The target was proteasome assembly chaperone 4 from Trichuris, possibly a single domain of it: MNDDSGMCRTVFETCEFDEQEYHFLLNSYSESCFVWIGTSITYGDLAIALKRPNDQVCFSTKLIDKTGSPVAEALAMKLAKKMGKQVFVSCNVEMESEKVLRFINQKVFEMNLKLEQVKSNSGTV

The starting design was a 64-residue minibinder: NREKKRIKMMIQIIEVPIEQIEEAIKKLEKEGSKEAKEFVKRLKNLKKLLEKRLKELKEKYAAA

Co-folded model of the target and the binder:
């Protein structure tokens, strides 16, 4: 296992759900994580969630809001609380049905579990 | 080549966030609030990390 403390660990997956192909990219760093979800390579929303050093509550905001959707911000908040570090989420999907949103959430948390296990199988590419 | 196509997709995906981050930085610098300045610092650091990953992927793409 290579030593990647402070280095990027990446999980990238493409999967099909309800006849649509989704791409998921998670880049995890020691103090932050970047998550990209999309069906195509387009600009979409960008949100951040973080804990401030002197603040007891997690904070989140939309940095780019093209769709009015709460998905990126909500996901960033959930991940920041779970991981204890700042999380950026870019969500680039056209259809945000409840079924698709459940799928996206489930997949991202599954991939986060893979990140926690990756130091023995990290992208030594 | 499937591996080369996969690497190309990751490159394209990472380039989008870098552009989004640059746009967000410009917007926040115009606001100038104390909170906005904190986010600019965090976004600049993230951009640096993503640019490093992008370089690594481009090298892998050329080698594949």
């Amino acid at each position: 296992m290579n030593d990647d403390s402070g280095m990027c660990r990446t999980v990238f997956e493409t999967c099909e759900f309800d006849e649509q192909e989704y791409h998921f990219l998670l880049n995890s760093y020691s103090e932050s994580c970047f998550v990209w979800i999309g069906t195509s390579i387009t600009y979409g929303d960008l949100a951040i969630a973080l804990k401030r050093p002197n603040d007891q509550v997690c904070f989140s905001t939309k940095l780019i809001d093209k769709t009015g959707s709460p998905v990126a911000e909500a996901l960033a908040m959930k991940l920041a609380k779970k991981m204890g570090k700042q999380v950026f989420v870019s969500c680039n999907v056209e259809m945000e049905s409840e079924k698709v949103l459940r799928f996206i959430n489930q997949k991202v948390f599954e991939m986060n579990l893979k990140l926690e296990q990756v130091k023995s199988n990290s992208g030594t590419v | 080549n499937r591996e080369k196509k996969r690497i190309k997709m990751m490159i394209q995906i990472i380039e989008v966030p870098i552009e989004q981050i640059e746009e967000a930085i410009k917007k926040l610098e115009k606001e100038g609030s104390k909170e906005a300045k904190e986010f600019v610092k965090r976004l600049k650091n993230l951009k640096k990390l993503l640019e490093k990953r992008l370089k690594e992927l481009k090298e892998k793409y050329a080698a594949a």

The site was a largely hydrophobic surface of strands and their adjoining loops. The binder's first helix lay along target F12, L25, W36, I41 and Y43, and its second covered target F34, I48, F59, L63 and F88. All structures and changes in binding described here came from computation, not measurement.

The first design carried L50A, in the second helix, where the leucine had only grazed target N27, Y29 and F34. Following this mutation, the complex was predicted to be far less stable, and no reliable pose emerged. Such light contacts did not explain the loss, though the leucine may have supported the binder's own packing.

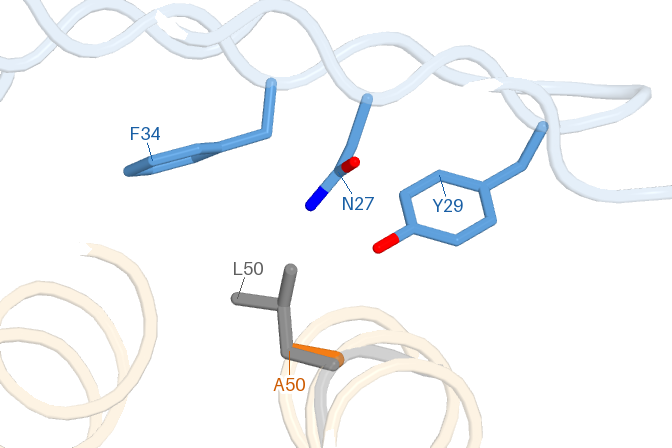
L50A beside target N27, Y29 and F34, with the old side chain in gray, the new one in orange and the target's residues in blue. The close-ups each come from a single predicted structure, whose polar contacts are dashed; the text counts only contacts that most of the models share.

E35F replaced a second-helix glutamate that brushed target F59. With this mutation, predicted affinity stayed put, and the starting sequence remained the working design. The phenylalanine made no lasting contact with the target, which suggested that this position was too peripheral for a ring to help.

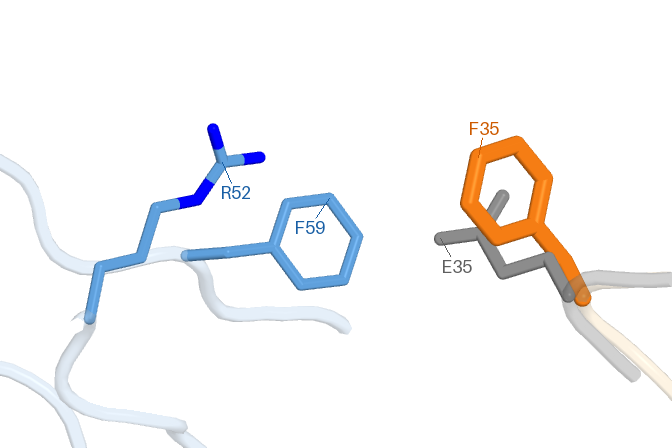
E35F with target R52 and F59.

A24F enlarged a first-helix alanine that lay just within reach of target L63. This mutation in the binder was expected to lower affinity, and it was dropped. The ring packed on target L63, but binder P17 lost target W36, and binder Q20 lost its hydrogen bonds to target S90 and the G44 backbone. The added bulk probably nudged the helix out of place.

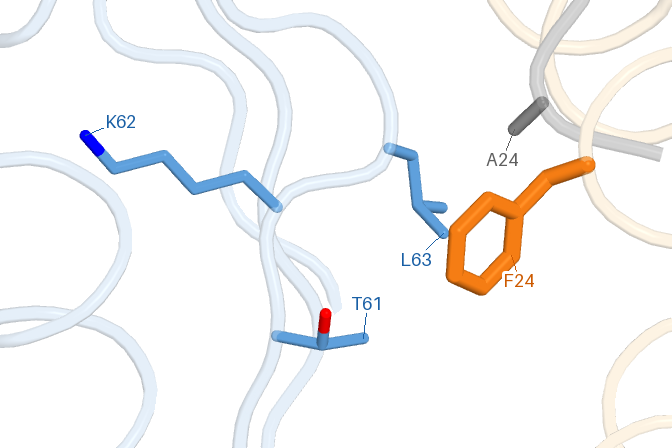
A24F with target T61, K62 and L63.

I13L changed a first-helix residue nestled among target F12, L25, W36 and I41. For this variant, the interface was predicted to bind far worse, with no dependable pose. Leucine matches isoleucine in size but branches one carbon farther from the backbone, so this pocket appeared to select for shape as well as hydrophobicity.

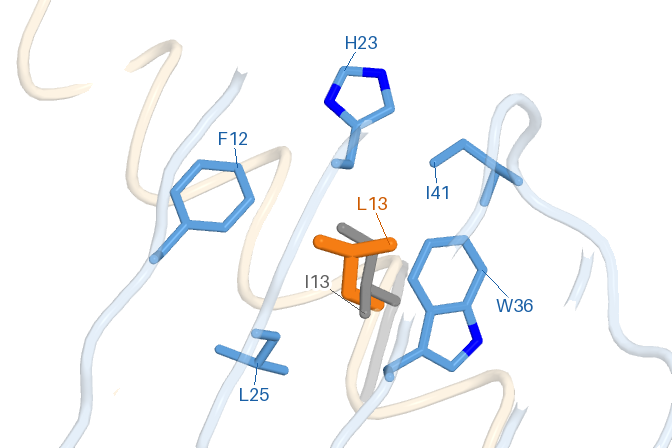
I13L among target F12, H23, L25, W36 and I41.

The next design combined Q20L and R42Y. Binder Q20 had rested on target Y43, L46 and I64 while hydrogen-bonding to S90 and the G44 backbone. Binder R42 had lain against target L50 and hydrogen-bonded to Q86. The variant's predicted affinity decreased sharply, and it could not be placed with confidence. Leucine cannot make glutamine's side-chain hydrogen bonds, a plausible cause, although this design did not separate the two mutations.

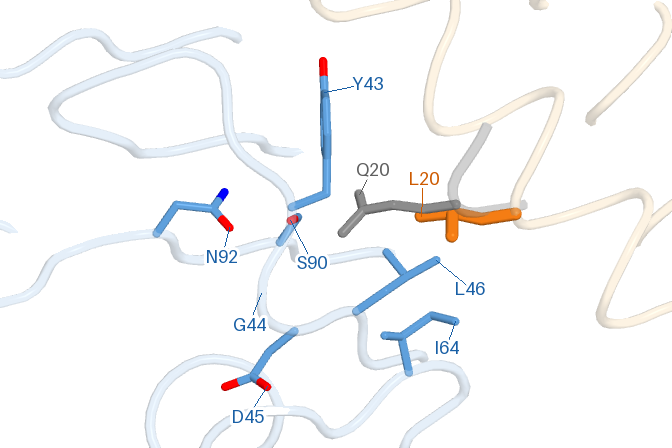
Q20L with target Y43, G44, D45, L46, I64 and S90.

I21R and E35I altered one marginal residue on each helix: the isoleucine had skimmed target L46, and the glutamate target F59. For this variant, the computed strength of binding shrank, and neither mutation was kept. Binder I35 packed on target F59 and binder R42 gained target I48, but R21 found no steady partner and P17 lost target W36. A charge at 21 may have disturbed the first helix, though either mutation could have been responsible.

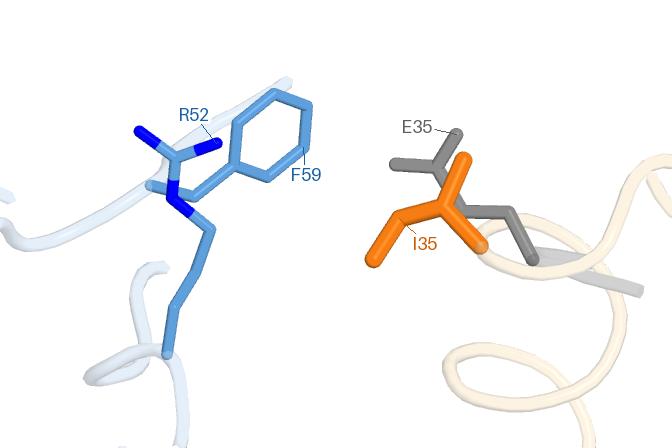
E35I with target R52 and F59.

M10Q replaced a first-helix methionine that leaned on target F12. Following this mutation, the modelled complex was more stable, and it became the working design. The glutamine kept target F12 and added L25, while binder M9 gained target I41 and binder F39 gained target L63. Binder P17 lost target W36, E23 lost target I64, and Q20 lost its bond to target S90. Glutamine may have suited a partly exposed position by packing with its stem and leaving its amide in water, but the mixed contact changes gave no clear explanation.

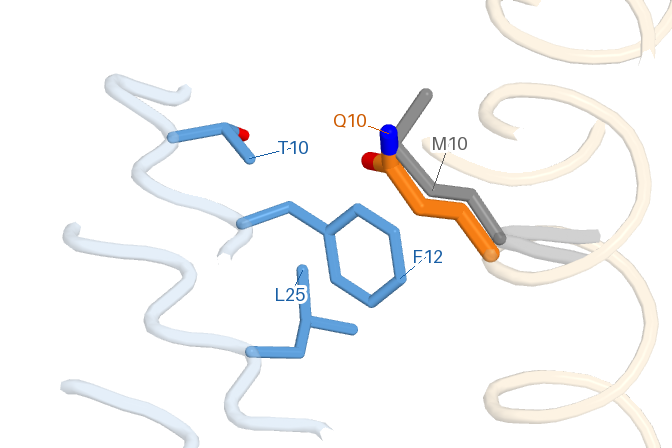
M10Q with target T10, F12 and L25.

F39W and L49Q both fell in the second helix. The phenylalanine had sat against target I48, F59, T61 and L63, and the leucine against target Y29. With the pair in place, predicted affinity decreased, so the working design stood. The tryptophan traded target L63 for L50, and the glutamine still touched target Y29. The larger ring may have fitted less well, or the polar amide may have made a poorer cover for the tyrosine.

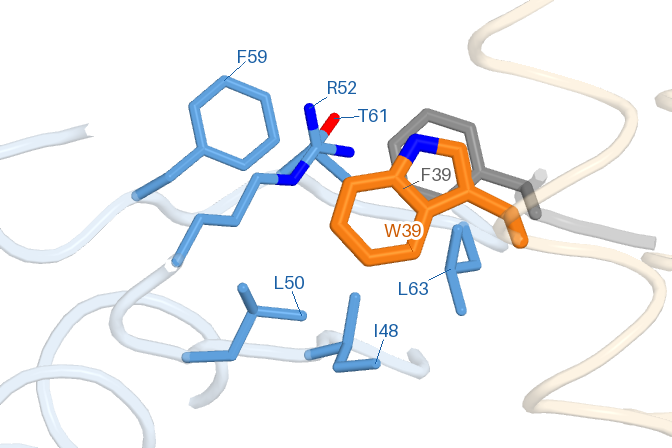
F39W with target I48, L50, R52, F59, T61 and L63.

Another design paired I21V with R42Y. Binder I21 had made only glancing contact with target L46, while binder R42 by then packed on target I48, L50 and Q86 and hydrogen-bonded to the last. These mutations were expected to raise affinity, and both entered the working design. The valine lightly touched target L46 and I64. The tyrosine gave up the hydrogen bond and packed on target I48, L50 and L63, and binder E38 formed a salt bridge with target R52. An aromatic ring plausibly suited this hydrophobic patch, though the valine might also have contributed. That R42Y was tolerated here pointed to Q20L as the likelier cause of the earlier loss.

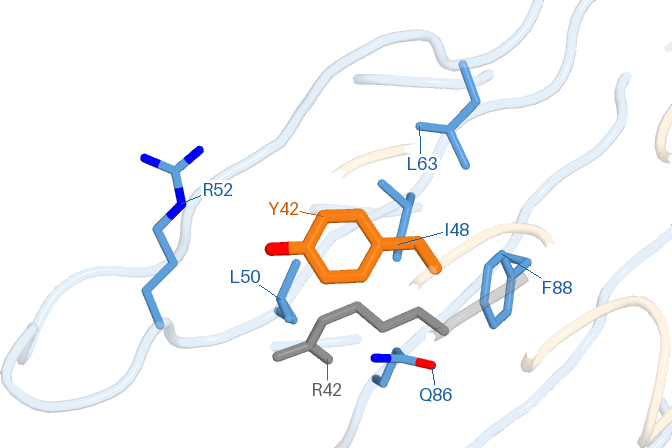
R42Y with target I48, L50, R52, L63, Q86 and F88.

R6W came with E56G. The arginine, early in the first helix, had hydrogen-bonded to the backbone of target F12, while the glutamate, late in the second, had no regular target contact. For this variant, the interface was predicted to bind much worse, and its pose was uncertain. Tryptophan probably could not reproduce the arginine's bond, and glycine tends to weaken helices, so either could have done the damage.

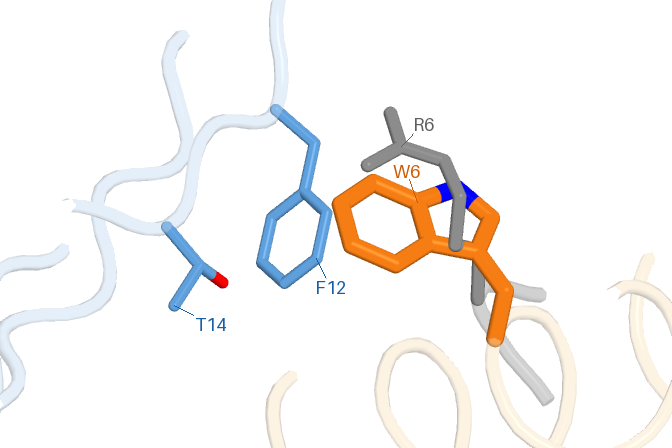
R6W with target F12 and T14.

Q10L and I14K lay one turn apart on the first helix, where the glutamine had touched target F12 and L25 and the isoleucine target L25. The variant's computed affinity fell steeply, and it was discarded. The leucine retained only target F12, and binder M9 lost that residue. The lysine stayed on target L25 and hydrogen-bonded to N27. Binder I13 gained target H23, L43 gained target F88, and Q20 bonded to the backbone of target D45. The cost of placing a charge against hydrophobic target L25 may have outweighed these additions, though Q10L was not tested alone.

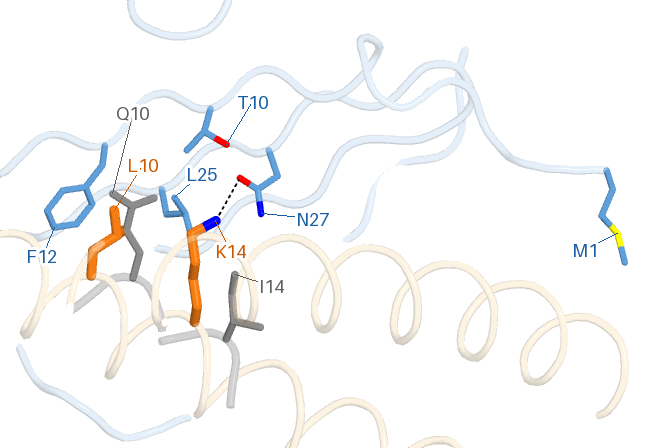
Q10L and I14K with target T10, F12, L25 and N27.

I13K and V16L were also first-helix neighbors. Binder I13 had been packed against target F12, W36 and I41, and binder V16 against target Y43. For this variant, the predicted strength of binding shrank drastically, leaving no trustworthy pose. Burying lysine in a pocket that had not accepted even leucine was the likeliest cause, and the effect of V16L remained unknown.

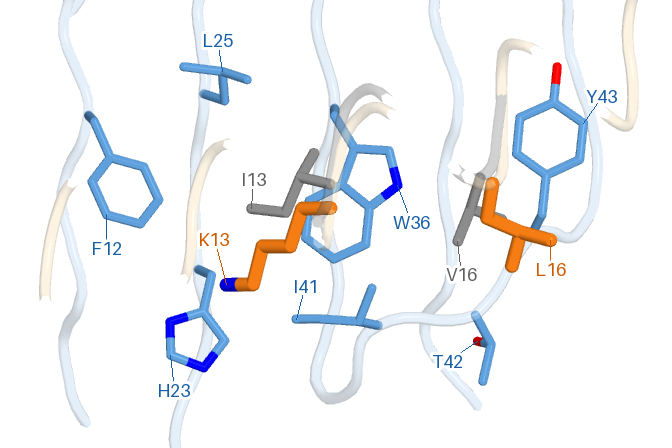
The I13K and V16L variant laid onto the earlier design's pose, with target F12, L25, W36, I41 and Y43.

M9I and P17S changed a methionine that lay on target F12 and H23 and a mid-helix proline that lay on target F34. Following these mutations, the complex was predicted to be far more stable, and both were carried into the working design. Each new residue kept its predecessor's partners. Binder Q20 gained a bond to the backbone of target D45, and L43 gained target F88, while binder Q12, I13 and V16 lost target I41, F12 and Y43, respectively. These shifts hardly accounted for the size of the gain. Removing proline may have let the helix settle by restoring a backbone hydrogen bond, or the less flexible isoleucine may have packed more firmly.

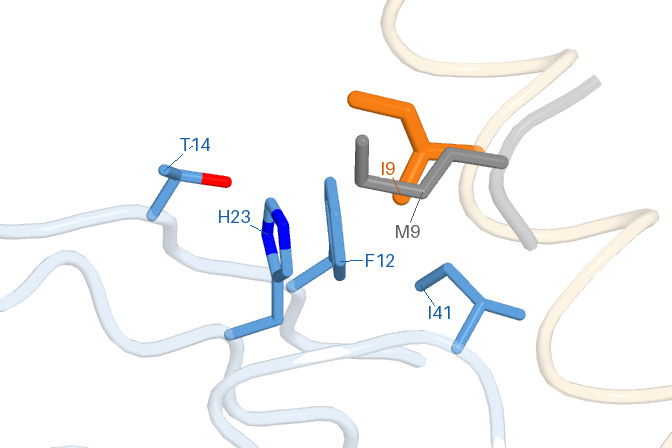
M9I with target F12, T14, H23 and I41.

E56Y returned to the second-helix glutamate that had no consistent target partner. With this mutation, affinity was expected to stay about the same, and it was not adopted. The tyrosine reached target S5, near the chain's N-terminus, where a contact was probably too exposed or mobile to matter.

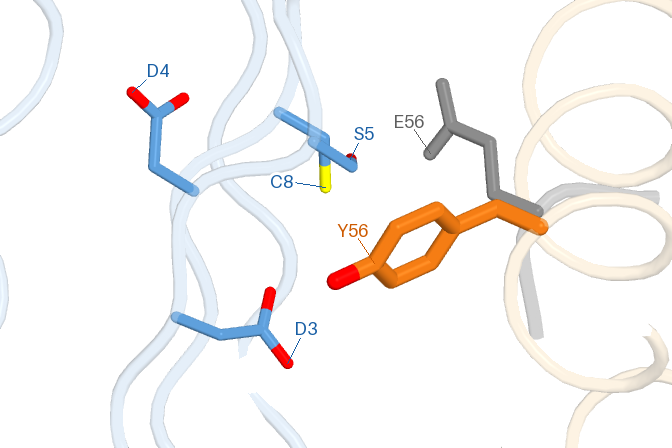
E56Y with target D3, D4, S5 and C8.

S17N and E23W both lay in the first helix. The serine had touched target F34, and the glutamate had packed on target Y43 and I64 and hydrogen-bonded to Y43. These mutations in the binder were expected to lower affinity, and both were left behind. The asparagine kept target F34 and bonded to S90, but the tryptophan held only target I64, and binder Q20 lost its bond to the backbone of target D45. Losing target Y43 or crowding binder Q20 may have cost more than the new bond returned.

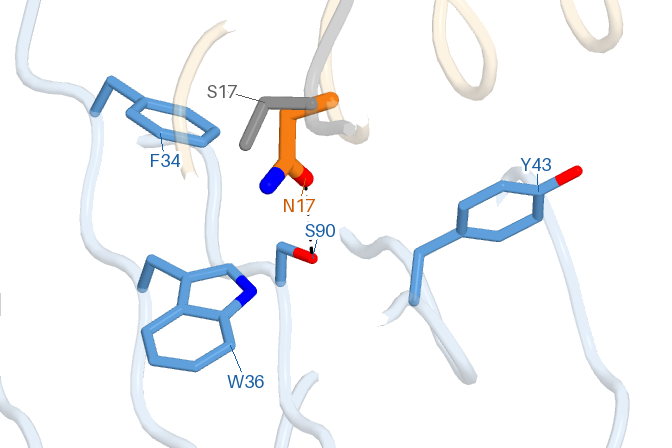
S17N with target F34, W36, Y43 and S90.

E23R and R53F replaced that same glutamate, with its hold on target Y43 and I64, and a second-helix arginine that touched target C8 and hydrogen-bonded to T10. For this variant, the interface was predicted to bind about as well as before, and the working design was unchanged. Binder R23 lost target I64 but kept both packing and bonding with Y43, suggesting that the hydrogen bond mattered more than the sign of the charge. The phenylalanine exchanged the arginine's bond for packing on target C8, T10 and N27, and the backbone of binder L49 bonded to target Y29. Gains and losses may simply have cancelled.

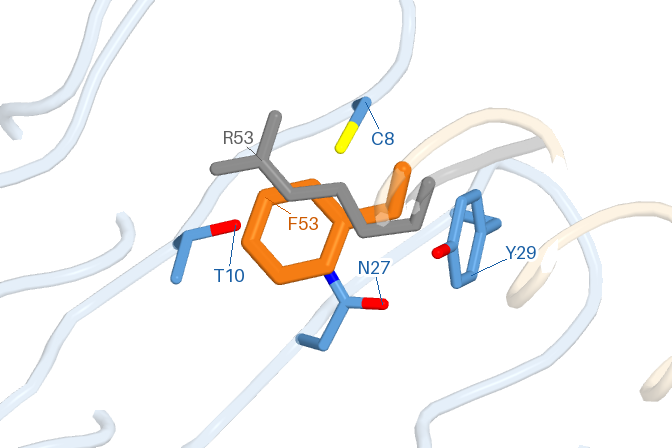
R53F with target C8, T10, N27 and Y29.

The best design overall carried M9I, M10Q, P17S, I21V and R42Y. It had a confidently modelled interface and was predicted to bind far better than the start.

Its sequence was: NREKKRIKIQIQIIEVSIEQVEEAIKKLEKEGSKEAKEFVKYLKNLKKLLEKRLKELKEKYAAA

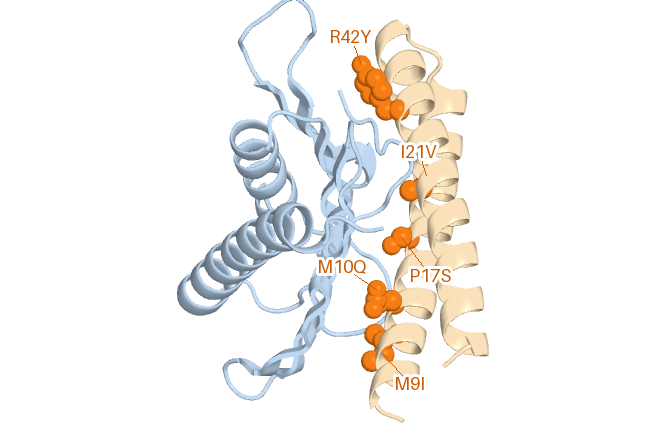
The whole final complex, with the target in pale blue, the binder in pale orange and the side chains that differ from the start as orange spheres.

On the first helix, the predictions favored isoleucine at binder position 13, in the pocket of target L25, W36 and I41, flanked by isoleucines at 9 and 14 and glutamine at 10. They also favored a small residue at 24 and serine over proline at 17. The preferred polar anchors were binder R6 on the backbone of target F12, Q20 on target G44, D45 and S90, and a hydrogen-bonding side chain at 23 for target Y43. On the second helix, they favored binder F39 and Y42 over the patch around target I48, with leucines at 43, 46, 49 and 50 covering target L63, F88, F34 and Y29. Many of these preferences rested on paired mutations or on contacts alone.

The predictions argued against reshaping binder position 13, trimming 50 or adding bulk at 24. Less directly, they argued against charges at 13, 14 and 21, tryptophan at 39, and removing the hydrogen bonds at 6 and 20. Aromatic rings at the fringe, at 35, 53 and 56, brought no clear predicted benefit.